Engineer: The target is an SCP-2 sterol transfer family protein from Actinomycetota, and the binder is a nanobody.

Target: MSKYPFLSDEWFAAVEVLIQDHGDEAPAHANMVMNLTVTDTPFGAERQLHMGASDGKGRVGVGHDDAGEITITTDYDTAKQIFISGDPQAGMQAMMSGKLKIQGDMSKLMSMAQQGGAPAGGPALAEAIQGITE

Starting nanobody: QVQLQESGGGLVQPGGSLRLSCAASGFDIKDDLVYWVRQAPEKGLEWVSVIDGGGRFAYYADSVKGRFTVSRDNAKNTLYLQMNSLKPEDAAQYYCAKLELDENYGNTLVRGQGTQVTVSS

Predicted structure:
């Protein structure tokens, strides 16, 4: 499987394909979408995306989504560690060290982290996205 | 003004227990997100546990899960950390901390002076 730089145009295109394969595998009651603004990207500009699930379907794509309940601003390397590697321990550490700017309801973010840290619309989609990300 | 005062640290043998307390003033712990964090020599600050103001859930670092329990007494405005089955790697200065969110300046961590936990045979 080819790998693409996180947040590259190619990465987003590959993610759309993975959603077709795995996007209905989120828990049926999952309704959590987060928005990200990622700074210090290798593309010369910050990038915006959304990740999560709505009505049991995975939602990962370019830009902020109106369904997003929290917004996180962080740098490229921190975002990759937390949201691609799916490491909620890294998320709590980054939050306390001031690497995350968070707007919205923190209790929802912590609830998702306690459930295993699968922010990309369920474990199958999250694993597939991790497999194509460099 | 926001102030946090940790206590209850000490010397304990491996496998032993300690209960830390964090007395808060200048804010109500029931309305905020409060952490326990720790710092061992030559290491950065490491999160240990967090509990939300509504009491809806508590979360723990993997290294302490199952051994440590965070709790609160809202009437006393006090946070607790029960530490069981202590290991040498748990030795550290322990702090309780309030996370302050600011839309313009980002998150900041307000903590007390800490309390020392030493684990040795």
């Amino acid at each position: 499987m080819s790998k693409y730089p996180f947040l590259s145009d190619e990465w987003f295109a590959a993610v759309e394909v993975l959603i077709q394969d795995h996007g209905d595998e989120a828990p049926a009651h999952a309704n959590m979408v987060m928005n990200l603004t990622v700074t210090d990207t290798p593309f010369g500009a910050e990038r915006q995306l959304h990740m999560g699930a709505s009505d049991g379907k995975g939602r990962v794509g370019v830009g902020h989504d109106d369904a997003g309940e929290i917004t996180i601003t962080t740098d490229y390397d921190t975002a990759k560690q937390i949201f691609i590697s799916g490491d909620p321990q890294a998320g709590m550490q980054a939050m306390m060290s001031g690497k995350l700017k968070i707007q919205g309801d923190m209790s929802k973010l912590m609830s998702m982290a306690q459930q295993g840290g699968a922010p990309a619309g369920g474990p199958a989609l999250a694993e597939a996205i991790q497999g194509i990300t460099e | 003004q926001v102030q946090l005062q940790e206590s209850g640290g000490g010397l304990v043998q491996p496998g032993g227990s300690l209960r830390l307390s964090c007395a808060a003033s200048g804010f109500d712990i029931k309305d905020d997100l409060v952490y326990w964090v720790r710092q061992a020599p030559e290491k950065g600050l490491e999160w240990v546990s967090v509990i939300d103001g509504g009491g809806r859930f508590a979360y723990y670092a993997d290294s302490v899960k199952g051994r440590f329990t965070v709790s609160r007494d809202n009437a006393k405005n006090t946070l607790y950390l029960q530490m069981n089955s202590l290991k040498p790697e748990d030795a550290a200065q322990y702090y309780c901390a309030k996370l302050e969110l600011d839309e313009n300046y980002g998150n900041t961590l307000v903590r007390g002076q800490g309390t020392q936990v030493t684990v040795s045979s």

What is the site like?

Analyst: It is a methionine-rich helical surface beside a strand with exposed backbone. All structures and binding outcomes here are computed predictions, not assay measurements. Numbering runs sequentially along each chain, without an antibody scheme.

Engineer: Is L33D+Y105G a favourable change for binding?

Analyst: Yes, it is predicted to be favourable and becomes the current lead. In CDR1, Leu33 lies against target Met106 and Met110, whereas Asp33 only grazes Met110 and Gln114. In CDR3, Tyr105 has no stable partner, but Gly105 makes a backbone hydrogen bond with target Gly104. Binder Asn107 also gains a bond to target Ile102. Glycine may help the loop settle against the strand, though neither edit is isolated.

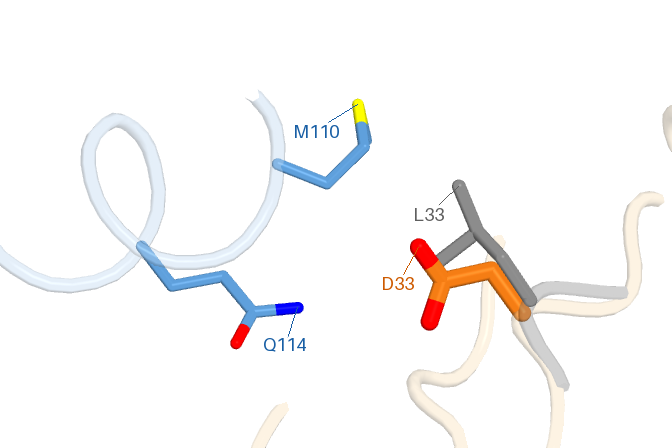
L33D near target Met110 and Gln114, with the old side chain gray, the new one orange and target residues blue. Here and below, any dashes link polar atoms that lie close in one sampled model; some don't hold up in repeat predictions, and the text doesn't count them.

Engineer: Does Y59N+G105Y bind better or worse than the current lead?

Analyst: Worse, in the prediction. Asn59 in CDR2 loses tyrosine's faint contact with target Gln114. Restored Tyr105 gives up the backbone bond to target Gly104 and merely brushes Lys101, plausibly the costlier change.

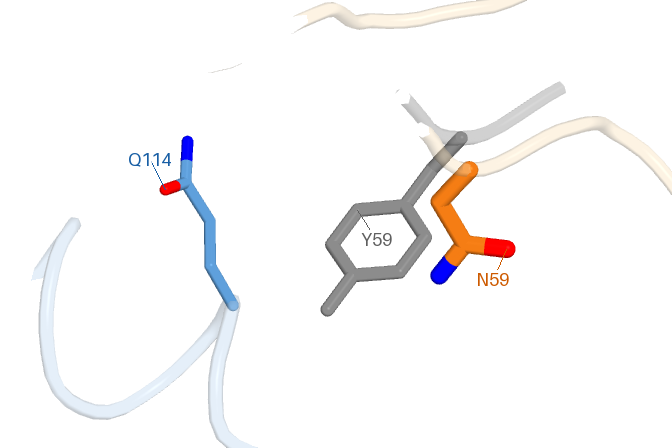
Y59N beside target Gln114.

Engineer: How does N107M+L109W affect the thermodynamic favourability of binding?

Analyst: It is predicted to fall sharply. Binder Asn107 hydrogen-bonds to the backbone of target Ile102 and Gly104, while binder Leu109 rests on target Met96. The variant cannot be placed reliably, so its contacts offer no explanation.

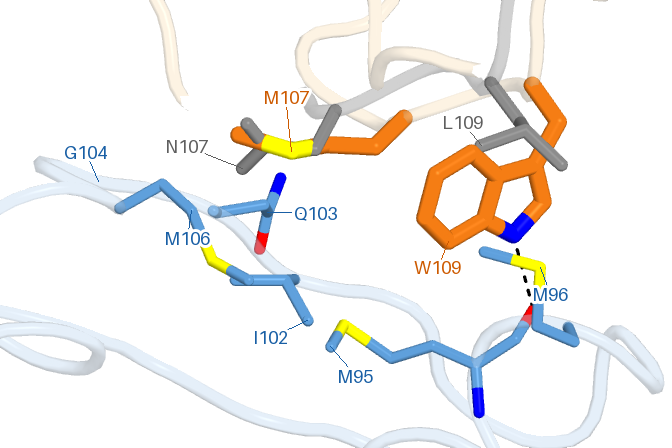
N107M+L109W with target Met96, Ile102, Gly104 and Met106.

Engineer: Is Y59H+G105H favourable?

Analyst: No, it is predicted to be unfavourable. His59 skims target Gln114 just as tyrosine does. His105 exchanges the bond to target Gly104 for a light touch on Lys101, and binder Tyr60 loses its backbone bond to target Gln89. Again, a side chain at binder position 105 may disturb the loop.

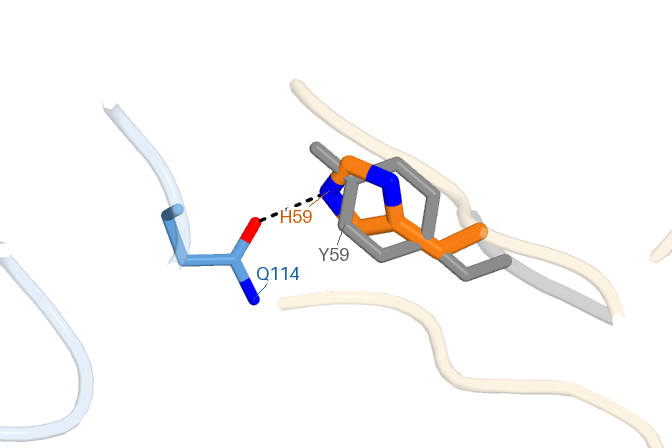
Y59H beside target Gln114.

Engineer: Tell me whether D52T+N107V leaves binding better or worse.

Analyst: Worse, as modelled. Thr52 loses aspartate's marginal contact with target Gln114. Val107 still touches target Ile102, but its backbone pairs with target Leu100 instead. Valine has no side-chain amide to offer the target backbone, which may explain the altered pairing.

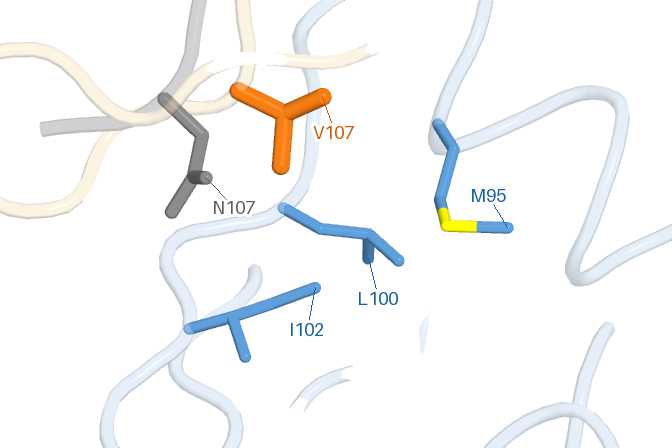
N107V with target Met95, Leu100 and Ile102.

Engineer: What does L99A+N107Q do to the favourability of binding?

Analyst: It is predicted to be about unaffected, so the current lead stays. Ala99 loses leucine's packing against target Met95 and scarcely reaches Met106. Gln107, another amide, keeps the bonds to target Ile102 and Gly104. The binder shifts, moving its Tyr35 from target Met96 to Met106 and Ser107, which may compensate for lost packing.

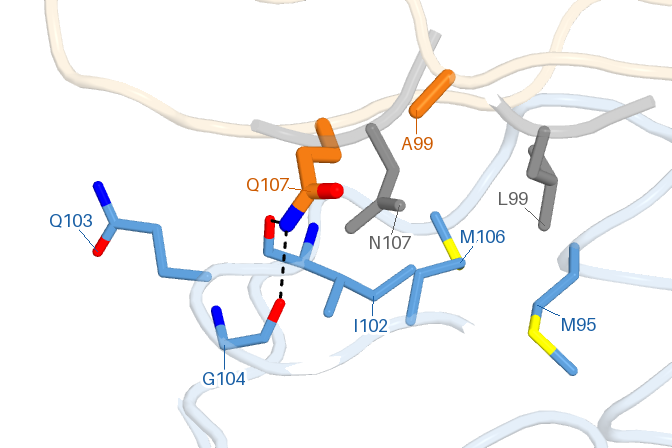
L99A+N107Q with target Met95, Ile102, Gly104 and Met106.

Engineer: Would F57W+G106W be a favourable change?

Analyst: Yes, predicted binding improves, and this variant becomes the current lead. Trp57 keeps phenylalanine's contact with target Gln114 and adds Met110. Where binder Gly106 hardly meets the strand, Trp106 lies across target Lys101, Ile102 and Gln103. Both broad rings probably bury more surface, though their contributions cannot be separated.

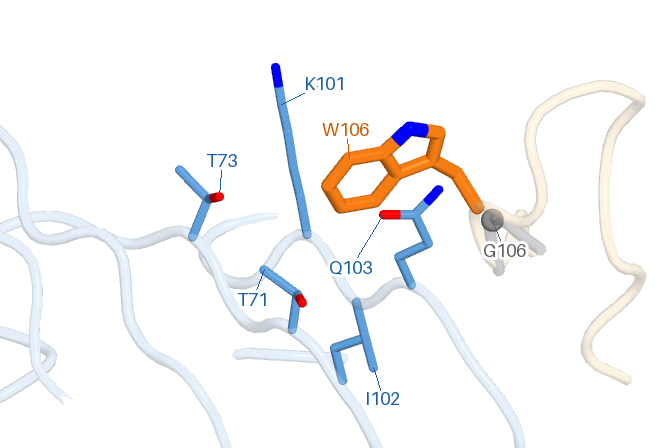
G106W with target Thr71, Thr73, Lys101, Ile102 and Gln103.

Engineer: Is binding better or worse with Y59D+L109V?

Analyst: Neither; predicted binding is about equal, and the edits are not kept. Asp59 loses glancing contacts with target Pro88, Gln89 and Met92. Leu109 sits against target Met96, while the shorter valine only grazes it and Met95. Both reductions seem tolerable.

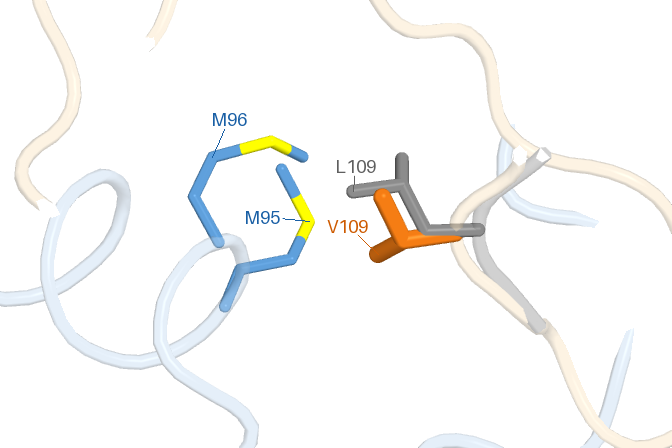
L109V beside target Met95 and Met96.

Engineer: How does binding favourability respond to L99I+N104E?

Analyst: It is essentially unchanged in the prediction, so the current lead stands. Ile99 covers target Met95 and Met106 as leucine does. Glu104 retains the hydrogen bond to target Gln103, which uses the binder's backbone and so need not depend on asparagine.

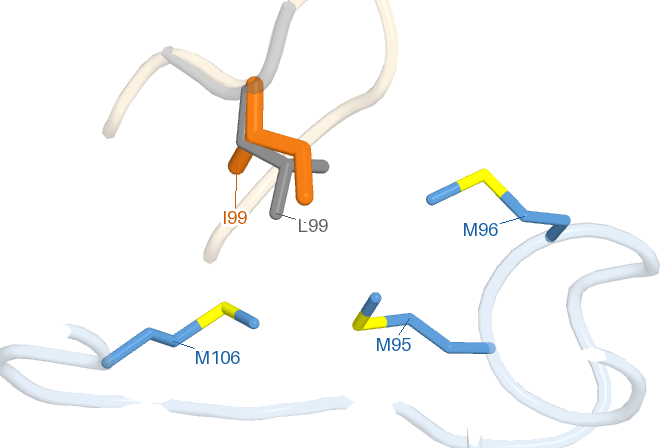
L99I with target Met95, Met96 and Met106.

Engineer: Does L99I+L101P favour binding?

Analyst: Yes, it is predicted to, and it becomes the current lead. Ile99 again meets target Met95 and Met106, while Pro101 loses leucine's slight touch on target Gly104. Elsewhere, binder Asp33 gains a hydrogen bond to target Ser107, and binder Tyr35 and Tyr59 reach target Met110 and Gln114, respectively. Proline may stiffen CDR3 in a useful shape, though it is not tested alone. Binder Gly105 loses its bond to target Gly104, so that bond appears dispensable.

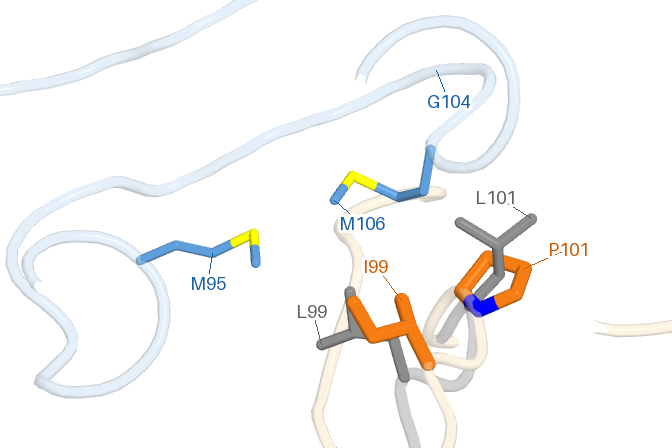
L99I+L101P with target Met95, Gly104 and Met106.

Engineer: Does W106S+N107L bind better or worse than the current lead?

Analyst: Far worse, by prediction. Ser106 only skims target Lys101, Ile102 and Gln103, which tryptophan covers. Leu107 keeps backbone pairing with target Ile102 but cannot make asparagine's side-chain hydrogen bonds. Together they probably loosen the hold on the strand.

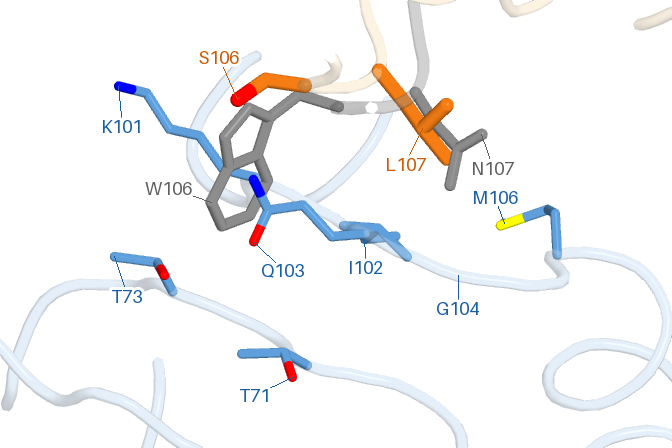
W106S+N107L with target Lys101, Ile102, Gln103 and Gly104.

Engineer: How is thermodynamic favourability affected by Y59T+N107F?

Analyst: It drops steeply in the prediction. Thr59 loses tyrosine's packing against target Ala113 and Gln114. Phe107 keeps the backbone pairing and contacts target Ile102, Gln103 and Met106, but lacks the amide's bonds. Hydrophobic bulk seems a poor substitute for them, although either edit may contribute.

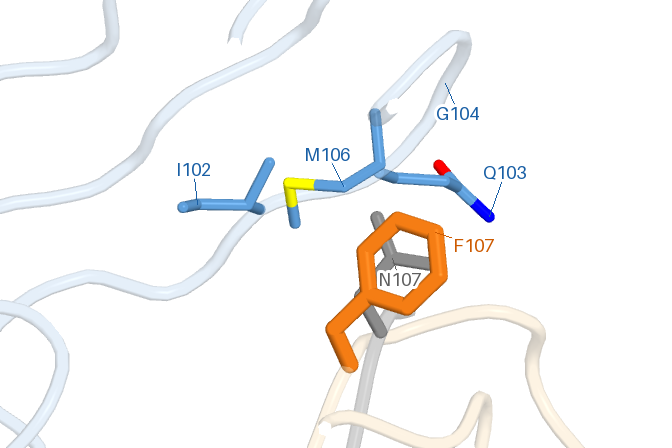
N107F with target Ile102, Gln103, Gly104 and Met106.

Engineer: Is Y35I+L109K favourable for binding?

Analyst: No, it is predicted to be strongly unfavourable. Binder Tyr35 spans target Met95, Met96 and Met110, whereas Ile35 reaches only Met96. Lys109 loses leucine's contact with target Met96, and the binder changes position. Removing a ring and introducing a charge probably both suit this greasy patch poorly.

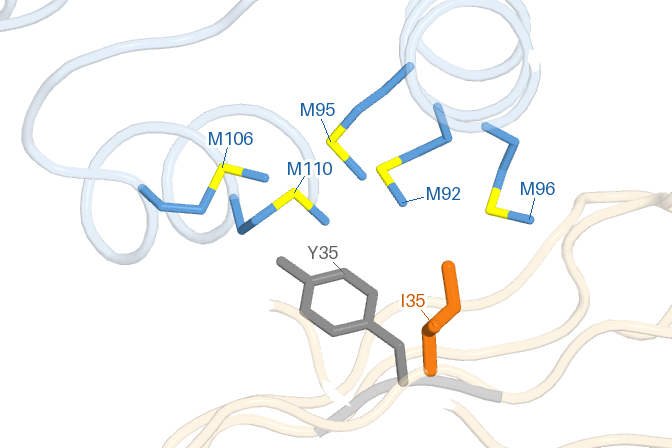
Y35I among target Met92, Met95, Met96, Met106 and Met110.

Engineer: Tell me whether N104R+N107P makes binding better or worse.

Analyst: Much worse, as computed. In the current lead, Asn104 bonds to target Gln103, and Asn107 to target Ile102 and Gly104. No trustworthy arrangement emerges for the variant, so its contacts are unknown. Proline lacks both a backbone NH and a side-chain amide, which could prevent strand pairing.

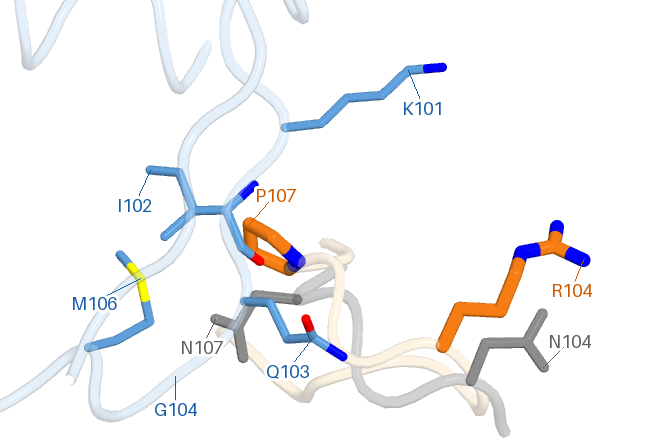
N104R+N107P laid onto the current lead's pose, with target Lys101, Ile102, Gln103 and Gly104.

Engineer: What happens to the favourability of binding with D33T+G105L?

Analyst: It is predicted to go down. Thr33 loses aspartate's hydrogen bond to target Ser107. Leu105 restores the backbone bond to target Gly104, which glycine now only brushes, but binder Tyr35 and Trp57 lose target Met110 and Ser111, respectively. The regained bond apparently does not offset the losses.

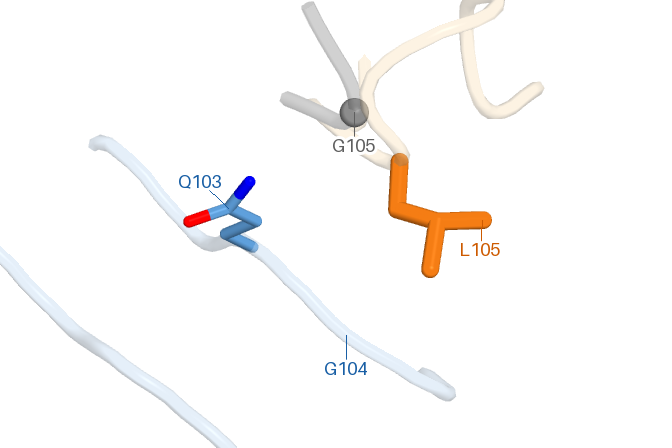
G105L beside target Gln103 and Gly104.

Engineer: Is Y59F+I99L a favourable change?

Analyst: It is predicted to be neutral, and the current lead stays. Tyr59 contacts target Ala113 and Gln114, while Phe59 meets target Pro88 and Met92 instead, perhaps an even exchange. Leu99 keeps target Met95 and Met106, suggesting again that leucine and isoleucine serve similarly there.

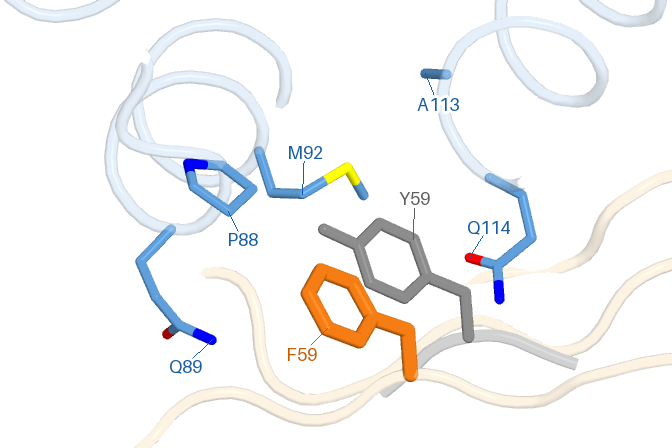
Y59F with target Pro88, Met92, Ala113 and Gln114.

Engineer: Does W57T+G105L leave binding better or worse?

Analyst: Worse, according to the prediction. Thr57 gives up tryptophan's contacts with target Met110, Ser111 and Gln114. Leu105 turns glycine's light touch into packing and a backbone bond with target Gly104, but binder Asp33 loses its bond to target Ser107. The missing ring, a less flexible loop, or both could be responsible.

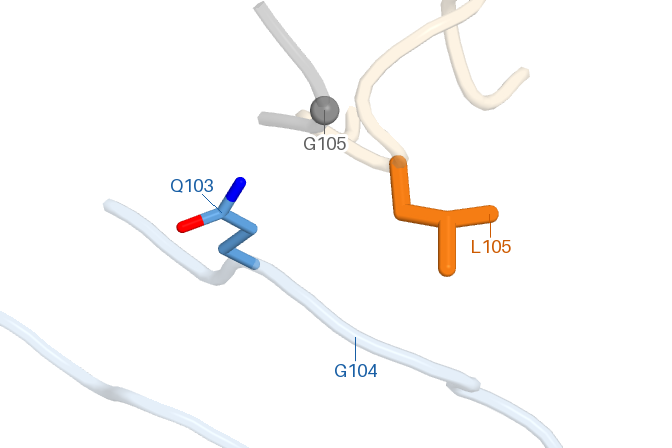
G105L with target Gln103 and Gly104.

Engineer: Which design comes out best overall?

Analyst: The one carrying L33D+F57W+L99I+L101P+Y105G+G106W. It is predicted to bind far better than the start, with a confidently modelled interface.

Final nanobody: QVQLQESGGGLVQPGGSLRLSCAASGFDIKDDDVYWVRQAPEKGLEWVSVIDGGGRWAYYADSVKGRFTVSRDNAKNTLYLQMNSLKPEDAAQYYCAKIEPDENGWNTLVRGQGTQVTVSS

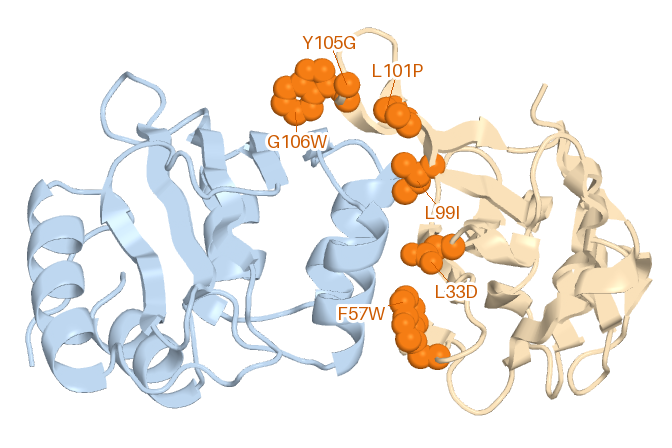
The final complex, with the target pale blue, the binder pale orange and side chains that differ from the start as orange spheres.

Engineer: What does this target want from a binder?

Analyst: The predictions favour hydrophobic cover for its methionines and hydrogen bonds along its strand. Binder Tyr35, Val37, Trp47, Ile99 and Leu109 cover target Met92, Met95, Met96, Met106 and Met110. Large aromatics at binder positions 57 and 106 extend that cover over helix and strand. Binder position 107 appears to need an amide that bonds to the target backbone: asparagine, or possibly glutamine.

Around that core, binder Asp33 bonds to target Ser107, and binder Tyr60 and Asp62 to target Gln89. Pro101 and Gly105 in the binder may help through loop shape, while its positions 59 and 99 look more tolerant.

Because the edits come in pairs, these preferences are inferences. On the binder, the predictions argue against nonpolar residues or proline at 107, bulky side chains at 105, shrinking the aromatics at 35, 57 or 106, and lysine at 109 beside the target's methionines.